# Changes to a nanobody facing Nitzschia ribosomal protein S10

The target is ribosomal protein S10 from Nitzschia, and the binder is a nanobody.

Target sequence: MNFKKIKIKLEAFEYSALYLSEKKFINTILKNSLILARLSIINLPVEKKIYCVLRSPHTDKDSREHFEMKKHKKIIYIFYKSNLSIINLLQNTDLKPGVSCSIESF

Starting nanobody, with residues counted straight along the chain: QVQLQESGGGLVQAGGSLRVSCAASGRGFEYYAMAWFRQAPGKEREFLAAMNRDGDTAYGDSVRGRFTISRDYAKNSVDLQLDGLRPEDTAVYYCAAVLARELIRDDEDYFYWGQGTQVTVSS

The two are predicted to dock like this:
Amino acid sequence: MNFKKIKIKLEAFEYSALYLSEKKFINTILKNSLILARLSIINLPVEKKIYCVLRSPHTDKDSREHFEMKKHKKIIYIFYKSNLSIINLLQNTDLKPGVSCSIESF
Amino acid sequence: QVQLQESGGGLVQAGGSLRVSCAASGRGFEYYAMAWFRQAPGKEREFLAAMNRDGDTAYGDSVRGRFTISRDYAKNSVDLQLDGLRPEDTAVYYCAAVLARELIRDDEDYFYWGQGTQVTVSS
């Protein structure tokens, strides 16, 4: 039986949203009793996003306000042993709003 | 990736007790089904006990009533309490893990393995 590999990349500005999305994917896999798998879960470095806005109209350039947001990133690798491809099952998983997801099968 | 390390083996007299422990490191321990196996020299690997994510357990016939599997999510560990030990229980004890819904008894279906801990029971 050949092993299959899936990569799920998750990004969000709230870490709790990533953790909940991780649990949703794993629980989706566990609903199928025919799947035997292993996981590799990697928290990627946080990406800082800086936004610059004026505090009020007509202020000079030196009165600009800076907002820092932290973009959290996570990769989940799933290595599984099954006759069935599970990528469509994972693609139909409902994610919390604000979570960006990409899924690749290899 | 989960890494497994057994500990707690040693020498014990027949009729005695011992607790072997499997420490898991890495992400995702809470999702895995866990099991204990043993292998004596020149013998096939033998299923001892398993526990799935929901806390359901299964035991091998040779150890039912004497061995107890337990899981500590705070310590990321799975333990096997060995009671009523006999010289034929002498073996290397291995813990194993796989992401699965069911209780898995077949050693070929486990993807992660520890290096083992030696248990020796003297008469």

Here the structures and the effects on binding alike are inferred by computation; none has been observed in an experiment.

## CDR3 and CDR2 beside the target's helix

Problem: In the first round, R101 in the binder's CDR3 becomes leucine, R101L. What happens when a long, charged side chain gives way to a greasy one?

Solution: The predicted effect is strongly negative, and the starting design remains the best design so far. R101 lies against the target's L30 and S33, and its side chain hydrogen-bonds to the backbone of K31. The model cannot place the variant with confidence. Leucine cannot make that hydrogen bond, which probably contributes to the loss.

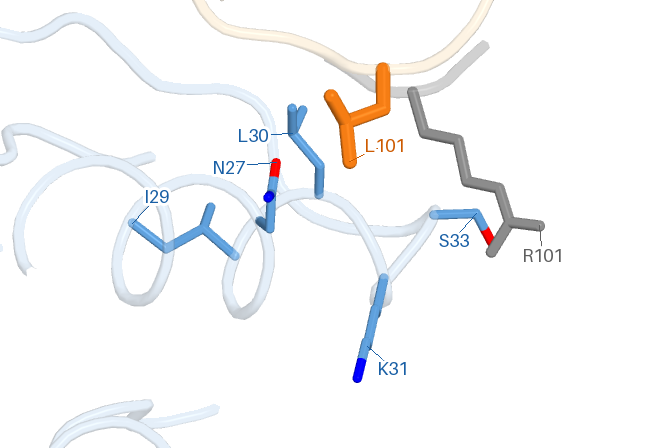
R101L laid onto the earlier design's pose, with the old side chain gray, the new one orange and the target's N27, I29, L30, K31 and S33 blue. The close-ups each come from a single predicted structure, whose polar contacts are dashed; the text counts only contacts that most of the models share.

Problem: L99, also in CDR3, becomes tryptophan in the next round, L99W. Does a much larger greasy side chain suit this spot?

Solution: Predicted affinity is much lower, so L99 stays. This leucine sits among the target's I29, L30, A37 and L39, while its backbone pairs with that of A37. No trustworthy placement emerges for W99. The likely problem is size: tryptophan is far bulkier than the leucine that fills this greasy patch.

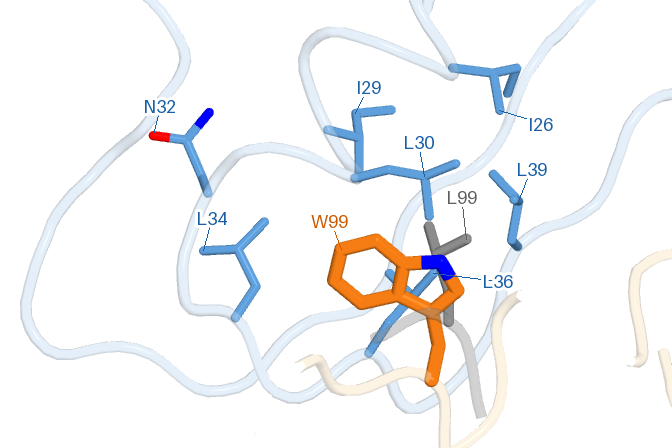
L99W, drawn with the target's I26, I29, L30, N32, L34, L36 and L39.

Problem: This round moves to CDR2, where R53 becomes threonine, R53T. Can a short, uncharged side chain take arginine's place?

Solution: It does poorly, with a much lower predicted affinity, and the best design so far is unchanged. R53 hydrogen-bonds to N27 and rests on L30, both on the target's helix. What T53 would touch is unclear, because its modelled position is unreliable. Threonine lacks arginine's reach and basic character, a plausible source of the loss.

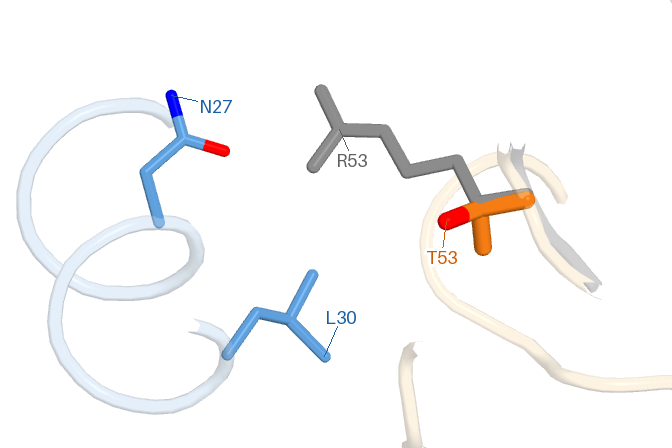
R53T laid onto the earlier design's pose, with the target's N27 and L30.

Problem: T57, elsewhere in CDR2, becomes glutamate, T57E. What does a new negative charge do here?

Solution: The predicted effect is again strongly negative, and T57 is kept. T57 has no steady contact with the target to lose, and the glutamate variant has no dependable pose to inspect. The contacts therefore do not explain the result. It does show that a position without a direct contact can still matter to the prediction.

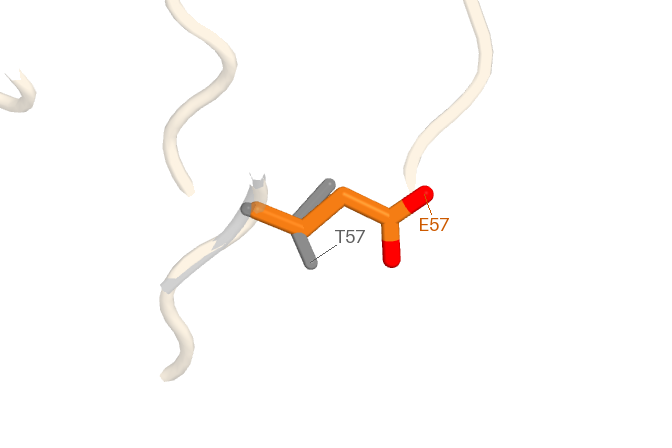
T57E laid onto the earlier design's pose, with no target residue close enough to be drawn.

## The far side of CDR3, CDR2 again, and CDR1

Problem: I104 in CDR3 becomes tyrosine, I104Y. Is there a benefit in a larger, aromatic side chain?

Solution: Predicted affinity falls sharply, and I104 remains in the best design so far. The isoleucine touches one target residue, L36, at the start of a strand. With tyrosine, the model loses confidence in how the two proteins meet. The added bulk may be poorly tolerated here, though without a reliable pose this is only an inference.

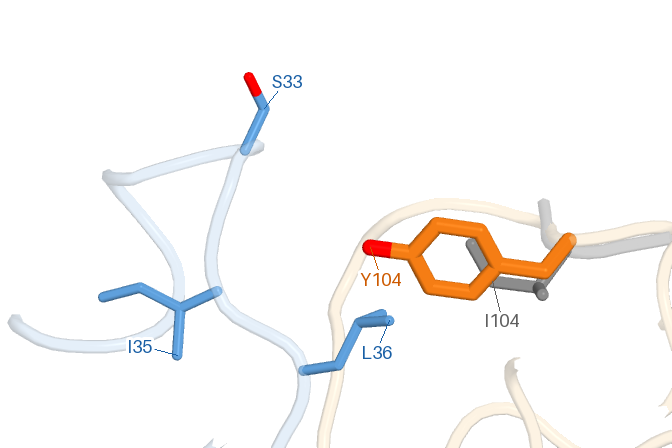
I104Y laid onto the earlier design's pose, with the target's S33, I35 and L36.

Problem: R101 changes once more, this time to serine, R101S. Is a small polar side chain enough?

Solution: No: the predicted effect is strongly negative, and R101 stays. At stake are the same contacts with L30 and S33 and the hydrogen bond to the backbone of K31. No firm pose shows whether S101 keeps any of them. Serine is polar but much shorter than arginine, so reach seems to matter as well as polarity.

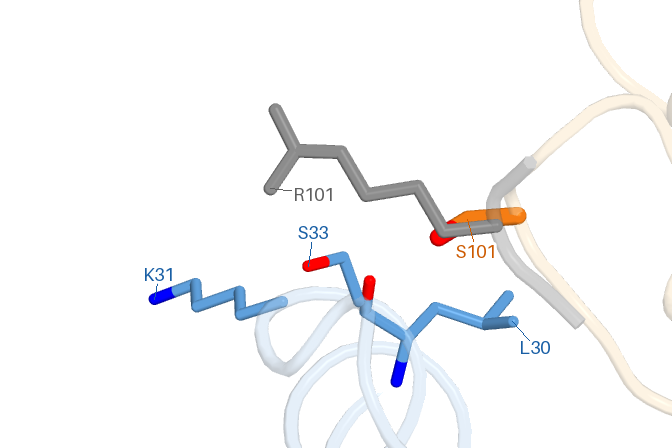
R101S laid onto the earlier design's pose, with the target's L30, K31 and S33.

Problem: R53 becomes tyrosine in this round, R53Y. Could a large aromatic side chain replace the arginine in CDR2?

Solution: Predicted affinity is much lower, and the best design so far does not change. Arginine's hydrogen bond to N27 and its contact with L30 are the interactions at risk, and the tyrosine variant cannot be positioned reliably. Tyrosine has size and a polar group but no basic one, which hints that bulk alone is not sufficient.

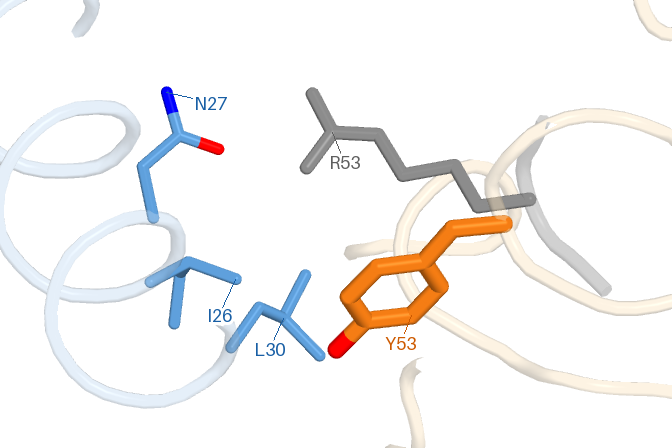
R53Y laid onto the earlier design's pose, with the target's I26, N27 and L30.

Problem: Y31 in CDR1 becomes lysine, Y31K. How does a flexible, positively charged side chain compare with an aromatic one?

Solution: The change is strongly negative by prediction, and Y31 is retained. The tyrosine hydrogen-bonds to E22 and lies over E22, K23 and I26 on the target's helix. Lysine might be expected to attract E22, yet the model finds no settled arrangement. Losing the aromatic surface, and placing a positive charge near K23, may both count against it.

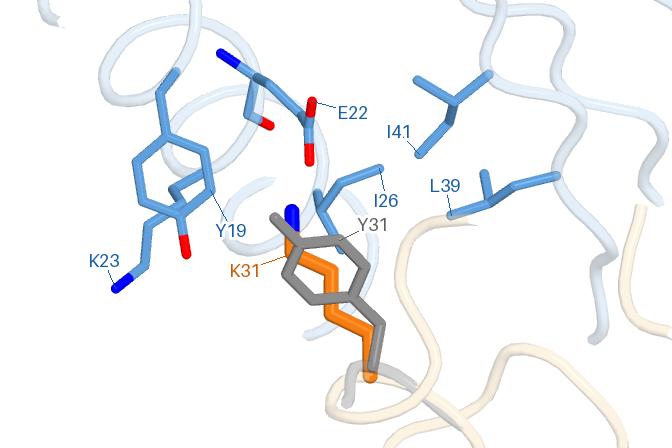
Y31K laid onto the earlier design's pose, with the target's Y19, E22, K23, I26, L39 and I41.

## CDR3 over the strand, and its neighbors

Problem: F111 in CDR3 becomes glycine, F111G. What is the effect of removing the aromatic side chain altogether?

Solution: Predicted affinity drops by a large margin, leaving F111 in place. This phenylalanine covers a broad stretch of the target: F3, L36, A37, R38 and K81. Glycine has no side chain to cover any of it, the likeliest reason for the drop, and the predicted complex is no longer well defined.

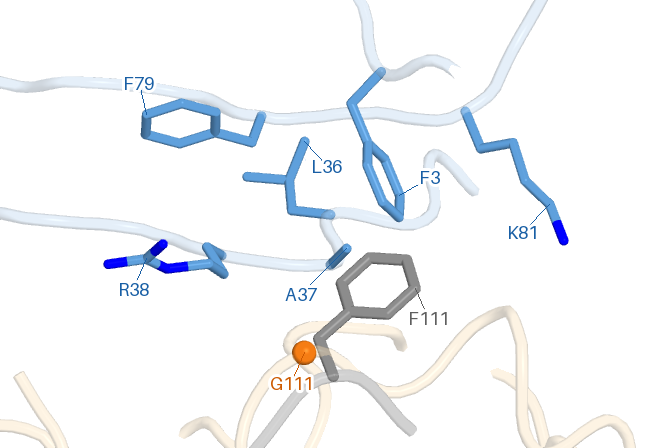
F111G, drawn with the target's F3, L36, A37, R38, F79 and K81.

Problem: L99 becomes asparagine, L99N. Can a polar side chain of similar size do leucine's job?

Solution: The predicted effect is negative, plainly so, though not among the most severe losses. The best design so far keeps L99. Its neighbors I29, L30, A37 and L39 are all greasy, a poor match for asparagine's polar group. The backbone pairing with A37 might in principle survive, but the uncertain pose cannot confirm it.

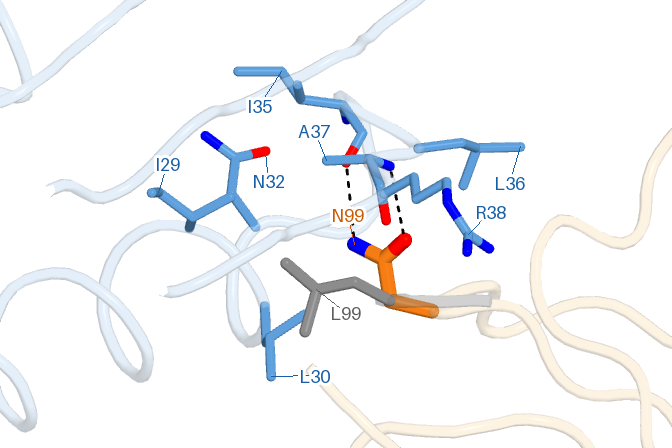
L99N, drawn with the target's I29, L30, N32, I35, L36, A37 and R38.

Problem: The same leucine becomes arginine, L99R. What does a long, charged side chain do in this position?

Solution: It brings a much lower predicted affinity, and L99 is kept. The surroundings are the same greasy residues, and the model offers no convincing pose for R99. A charge is costly to bury among such side chains, so charge and added length together plausibly account for the loss.

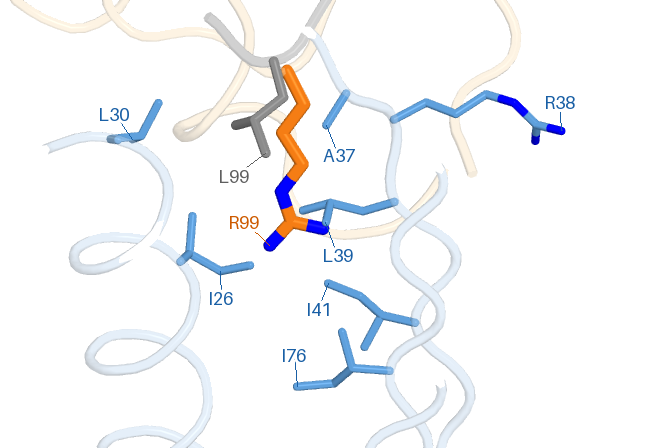
L99R laid onto the earlier design's pose, with the target's I26, L30, A37, R38, L39, I41 and I76.

Problem: In CDR2, R53 becomes serine, R53S. How does the smallest polar replacement so far at this position fare?

Solution: Poorly: the predicted effect is strongly negative, and the best design so far still carries R53. The arginine's links to N27 and L30 are again in question, with no credible pose for the variant. Serine is short and not basic, so the same inference applies as for threonine.

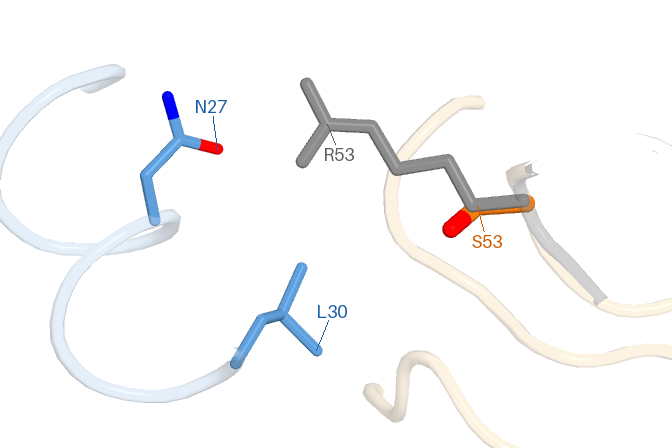
R53S laid onto the earlier design's pose, with the target's N27 and L30.

Problem: R101 becomes valine, R101V. Does a compact greasy side chain work where the arginine stands?

Solution: Predicted affinity is much lower, and R101 stays. Valine could offer some greasy surface to L30, but its side chain cannot hydrogen-bond to the backbone of K31. That missing bond is a reasonable suspect, although the model gives no secure view of the new contacts.

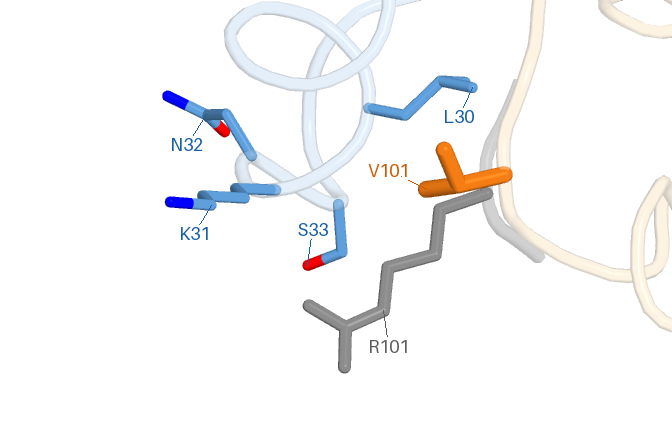
R101V laid onto the earlier design's pose, with the target's L30, K31, N32 and S33.

## The 103–104 stretch of CDR3, with CDR2 and CDR1

Problem: I104 becomes proline, I104P. What does a smaller, ring-closed residue do at this point in CDR3?

Solution: The predicted effect is positive, and I104P is carried forward as part of the new best design so far. The contact with L36 actually thins to a light touch, so stronger contact does not explain the gain. Proline is more compact than isoleucine, which may simply suit this spot better.

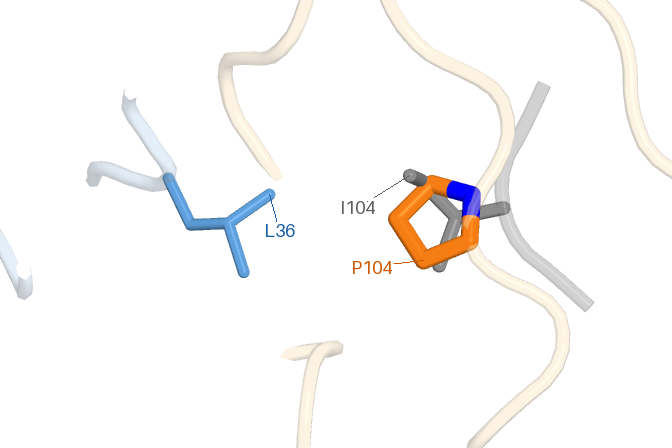
I104P, drawn with the target's L36.

Problem: With P104 in place, R53 becomes histidine, R53H. Can a shorter, weakly basic ring replace arginine?

Solution: Predicted affinity is essentially unchanged, so the best design so far keeps R53. In this background R53 still hydrogen-bonds to N27 but no longer rests on L30. H53 makes no steady contact with the target, yet nothing measurable is lost in the prediction. The N27 bond alone therefore seems to be worth little here; histidine's partly basic character may help it pass.

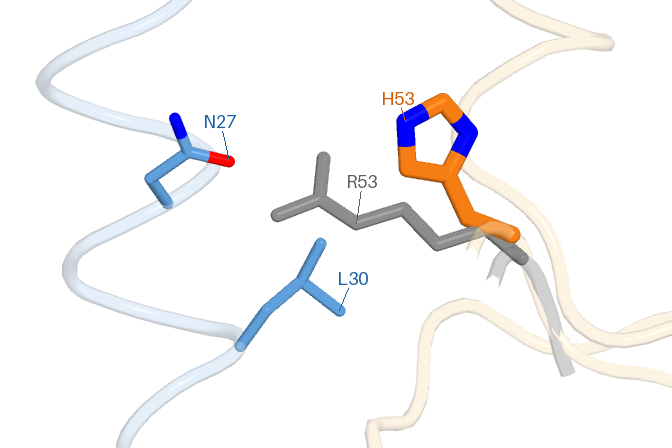
R53H, drawn with the target's N27 and L30.

Problem: E30 in CDR1 becomes serine, E30S. What follows from removing a negative charge?

Solution: The predicted effect is strongly negative, and E30 remains. This is surprising on contacts alone, since E30 sits near the target's E22, a like charge whose repulsion serine should relieve. The variant has no confident placement, and the listed contacts do not explain why it does so badly.

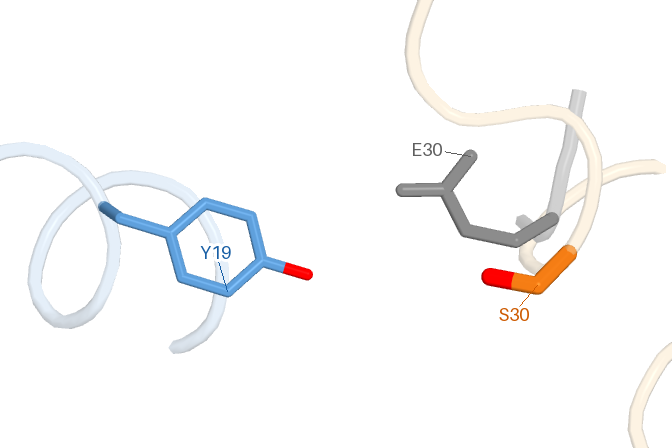
E30S laid onto the earlier design's pose, with the target's Y19.

Problem: L103, next to P104 in CDR3, becomes proline, L103P. What do two consecutive prolines do?

Solution: Predicted affinity is higher, and L103P joins I104P in the best design so far. Neither L103 nor P103 has a steady contact with the target. Nearby, E102 loses its contact with S33, while R27 is no longer close to the like-charged K74. These shifts do not settle the cause; proline's restricted backbone may steady the loop.

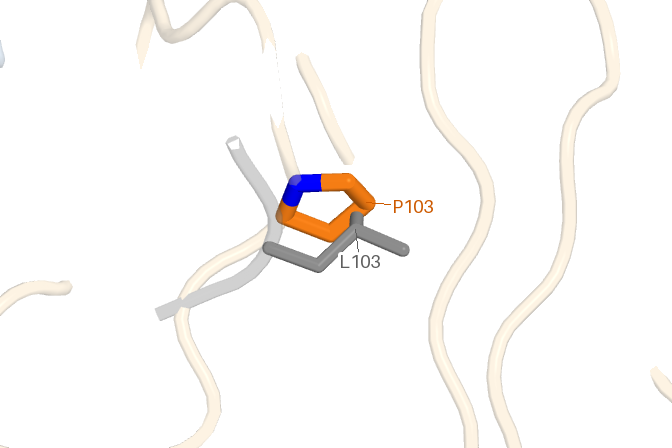
L103P, with no target residue close enough to be drawn.

## CDR3 at the helix end, and CDR1 on the helix

Problem: R101 becomes asparagine, R101N. Can a mid-sized polar side chain hold this position?

Solution: The predicted effect is strongly negative, and R101 is kept. Asparagine can form hydrogen bonds, but it is shorter than arginine and uncharged. It probably cannot replace both the bond to the backbone of K31 and the contacts with L30 and S33, though its own pose is too uncertain to check.

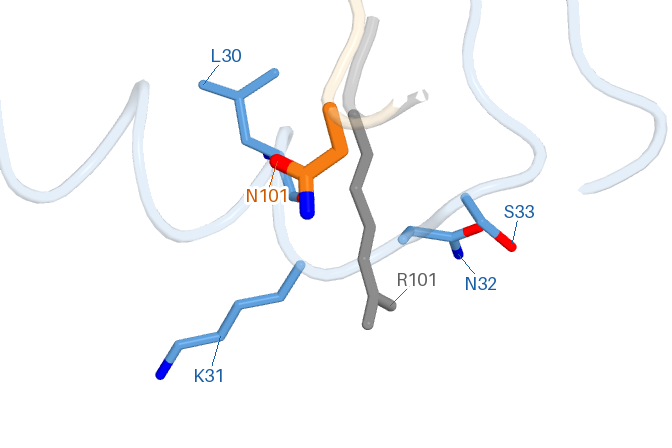
R101N laid onto the earlier design's pose, with the target's L30, K31, N32 and S33.

Problem: Y31 becomes valine, Y31V. Is a small greasy side chain sufficient in CDR1?

Solution: Predicted affinity is lower, and Y31 stays. V31 still meets I26 but loses the hydrogen bond to E22 and the contacts with E22 and K23. Y32 also gives up L39. D109 gains a salt bridge with K81, and E108's backbone a hydrogen bond to it, yet these do not make up the difference. The smaller, non-aromatic side chain likely covers too little of the helix.

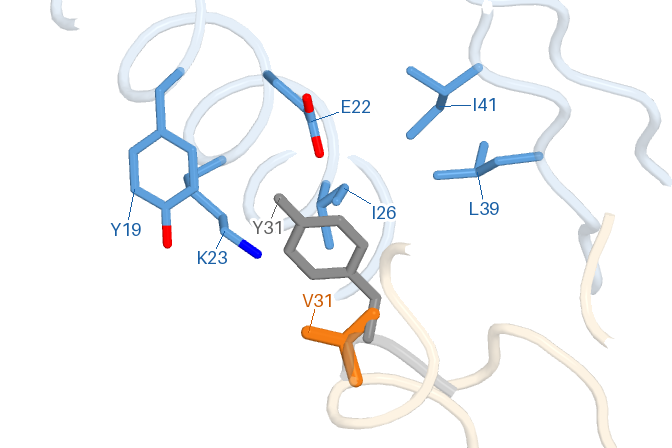
Y31V, drawn with the target's Y19, E22, K23, I26, L39 and I41.

The overall best design carries I104P and L103P, and its predicted affinity is far higher than that of the start.

Final nanobody: QVQLQESGGGLVQAGGSLRVSCAASGRGFEYYAMAWFRQAPGKEREFLAAMNRDGDTAYGDSVRGRFTISRDYAKNSVDLQLDGLRPEDTAVYYCAAVLAREPPRDDEDYFYWGQGTQVTVSS

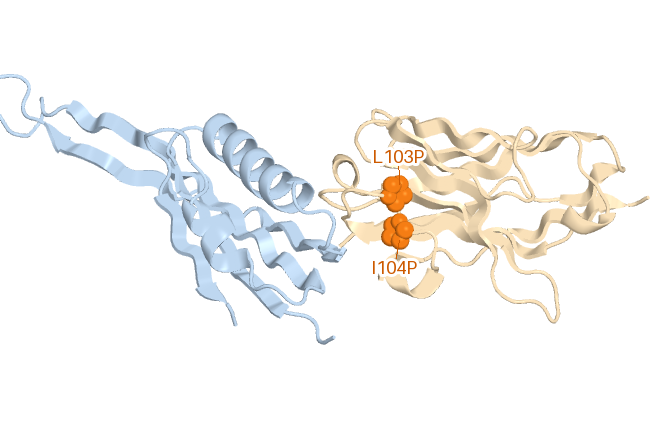
The whole final complex, with the target pale blue, the binder pale orange and the side chains that differ from the start as orange spheres.

## What this target wants from a binder

The predictions favor a nanobody that covers the target's helix with CDR1 and CDR2 and lays CDR3 along the strand beginning near L36. At 101, they favor a long, basic side chain that reaches the backbone of K31; greasy and shorter polar replacements all do much worse. At 99, a mid-sized greasy residue suits I29, L30, A37 and L39, while extra bulk, polarity or charge is best avoided.

At 31, tyrosine's aromatic surface and its bond to E22 look valuable, since neither lysine nor valine replaces them. At 111, a substantial side chain seems necessary, but only glycine is tried, so the need for an aromatic one is not proven. Y32 and Y112 touch the strand too, though neither is tested.

At 53, arginine is a safe choice and histidine a possible one with P104 present; threonine, serine and tyrosine are not favored. Proline helps at 104 and then at 103, each as a single change, for reasons the contacts leave open, whereas tyrosine at 104 is to be avoided. Finally, E30 and T57 are best left alone: the one replacement tried at each is predicted to be costly, even though their contacts give no clear reason.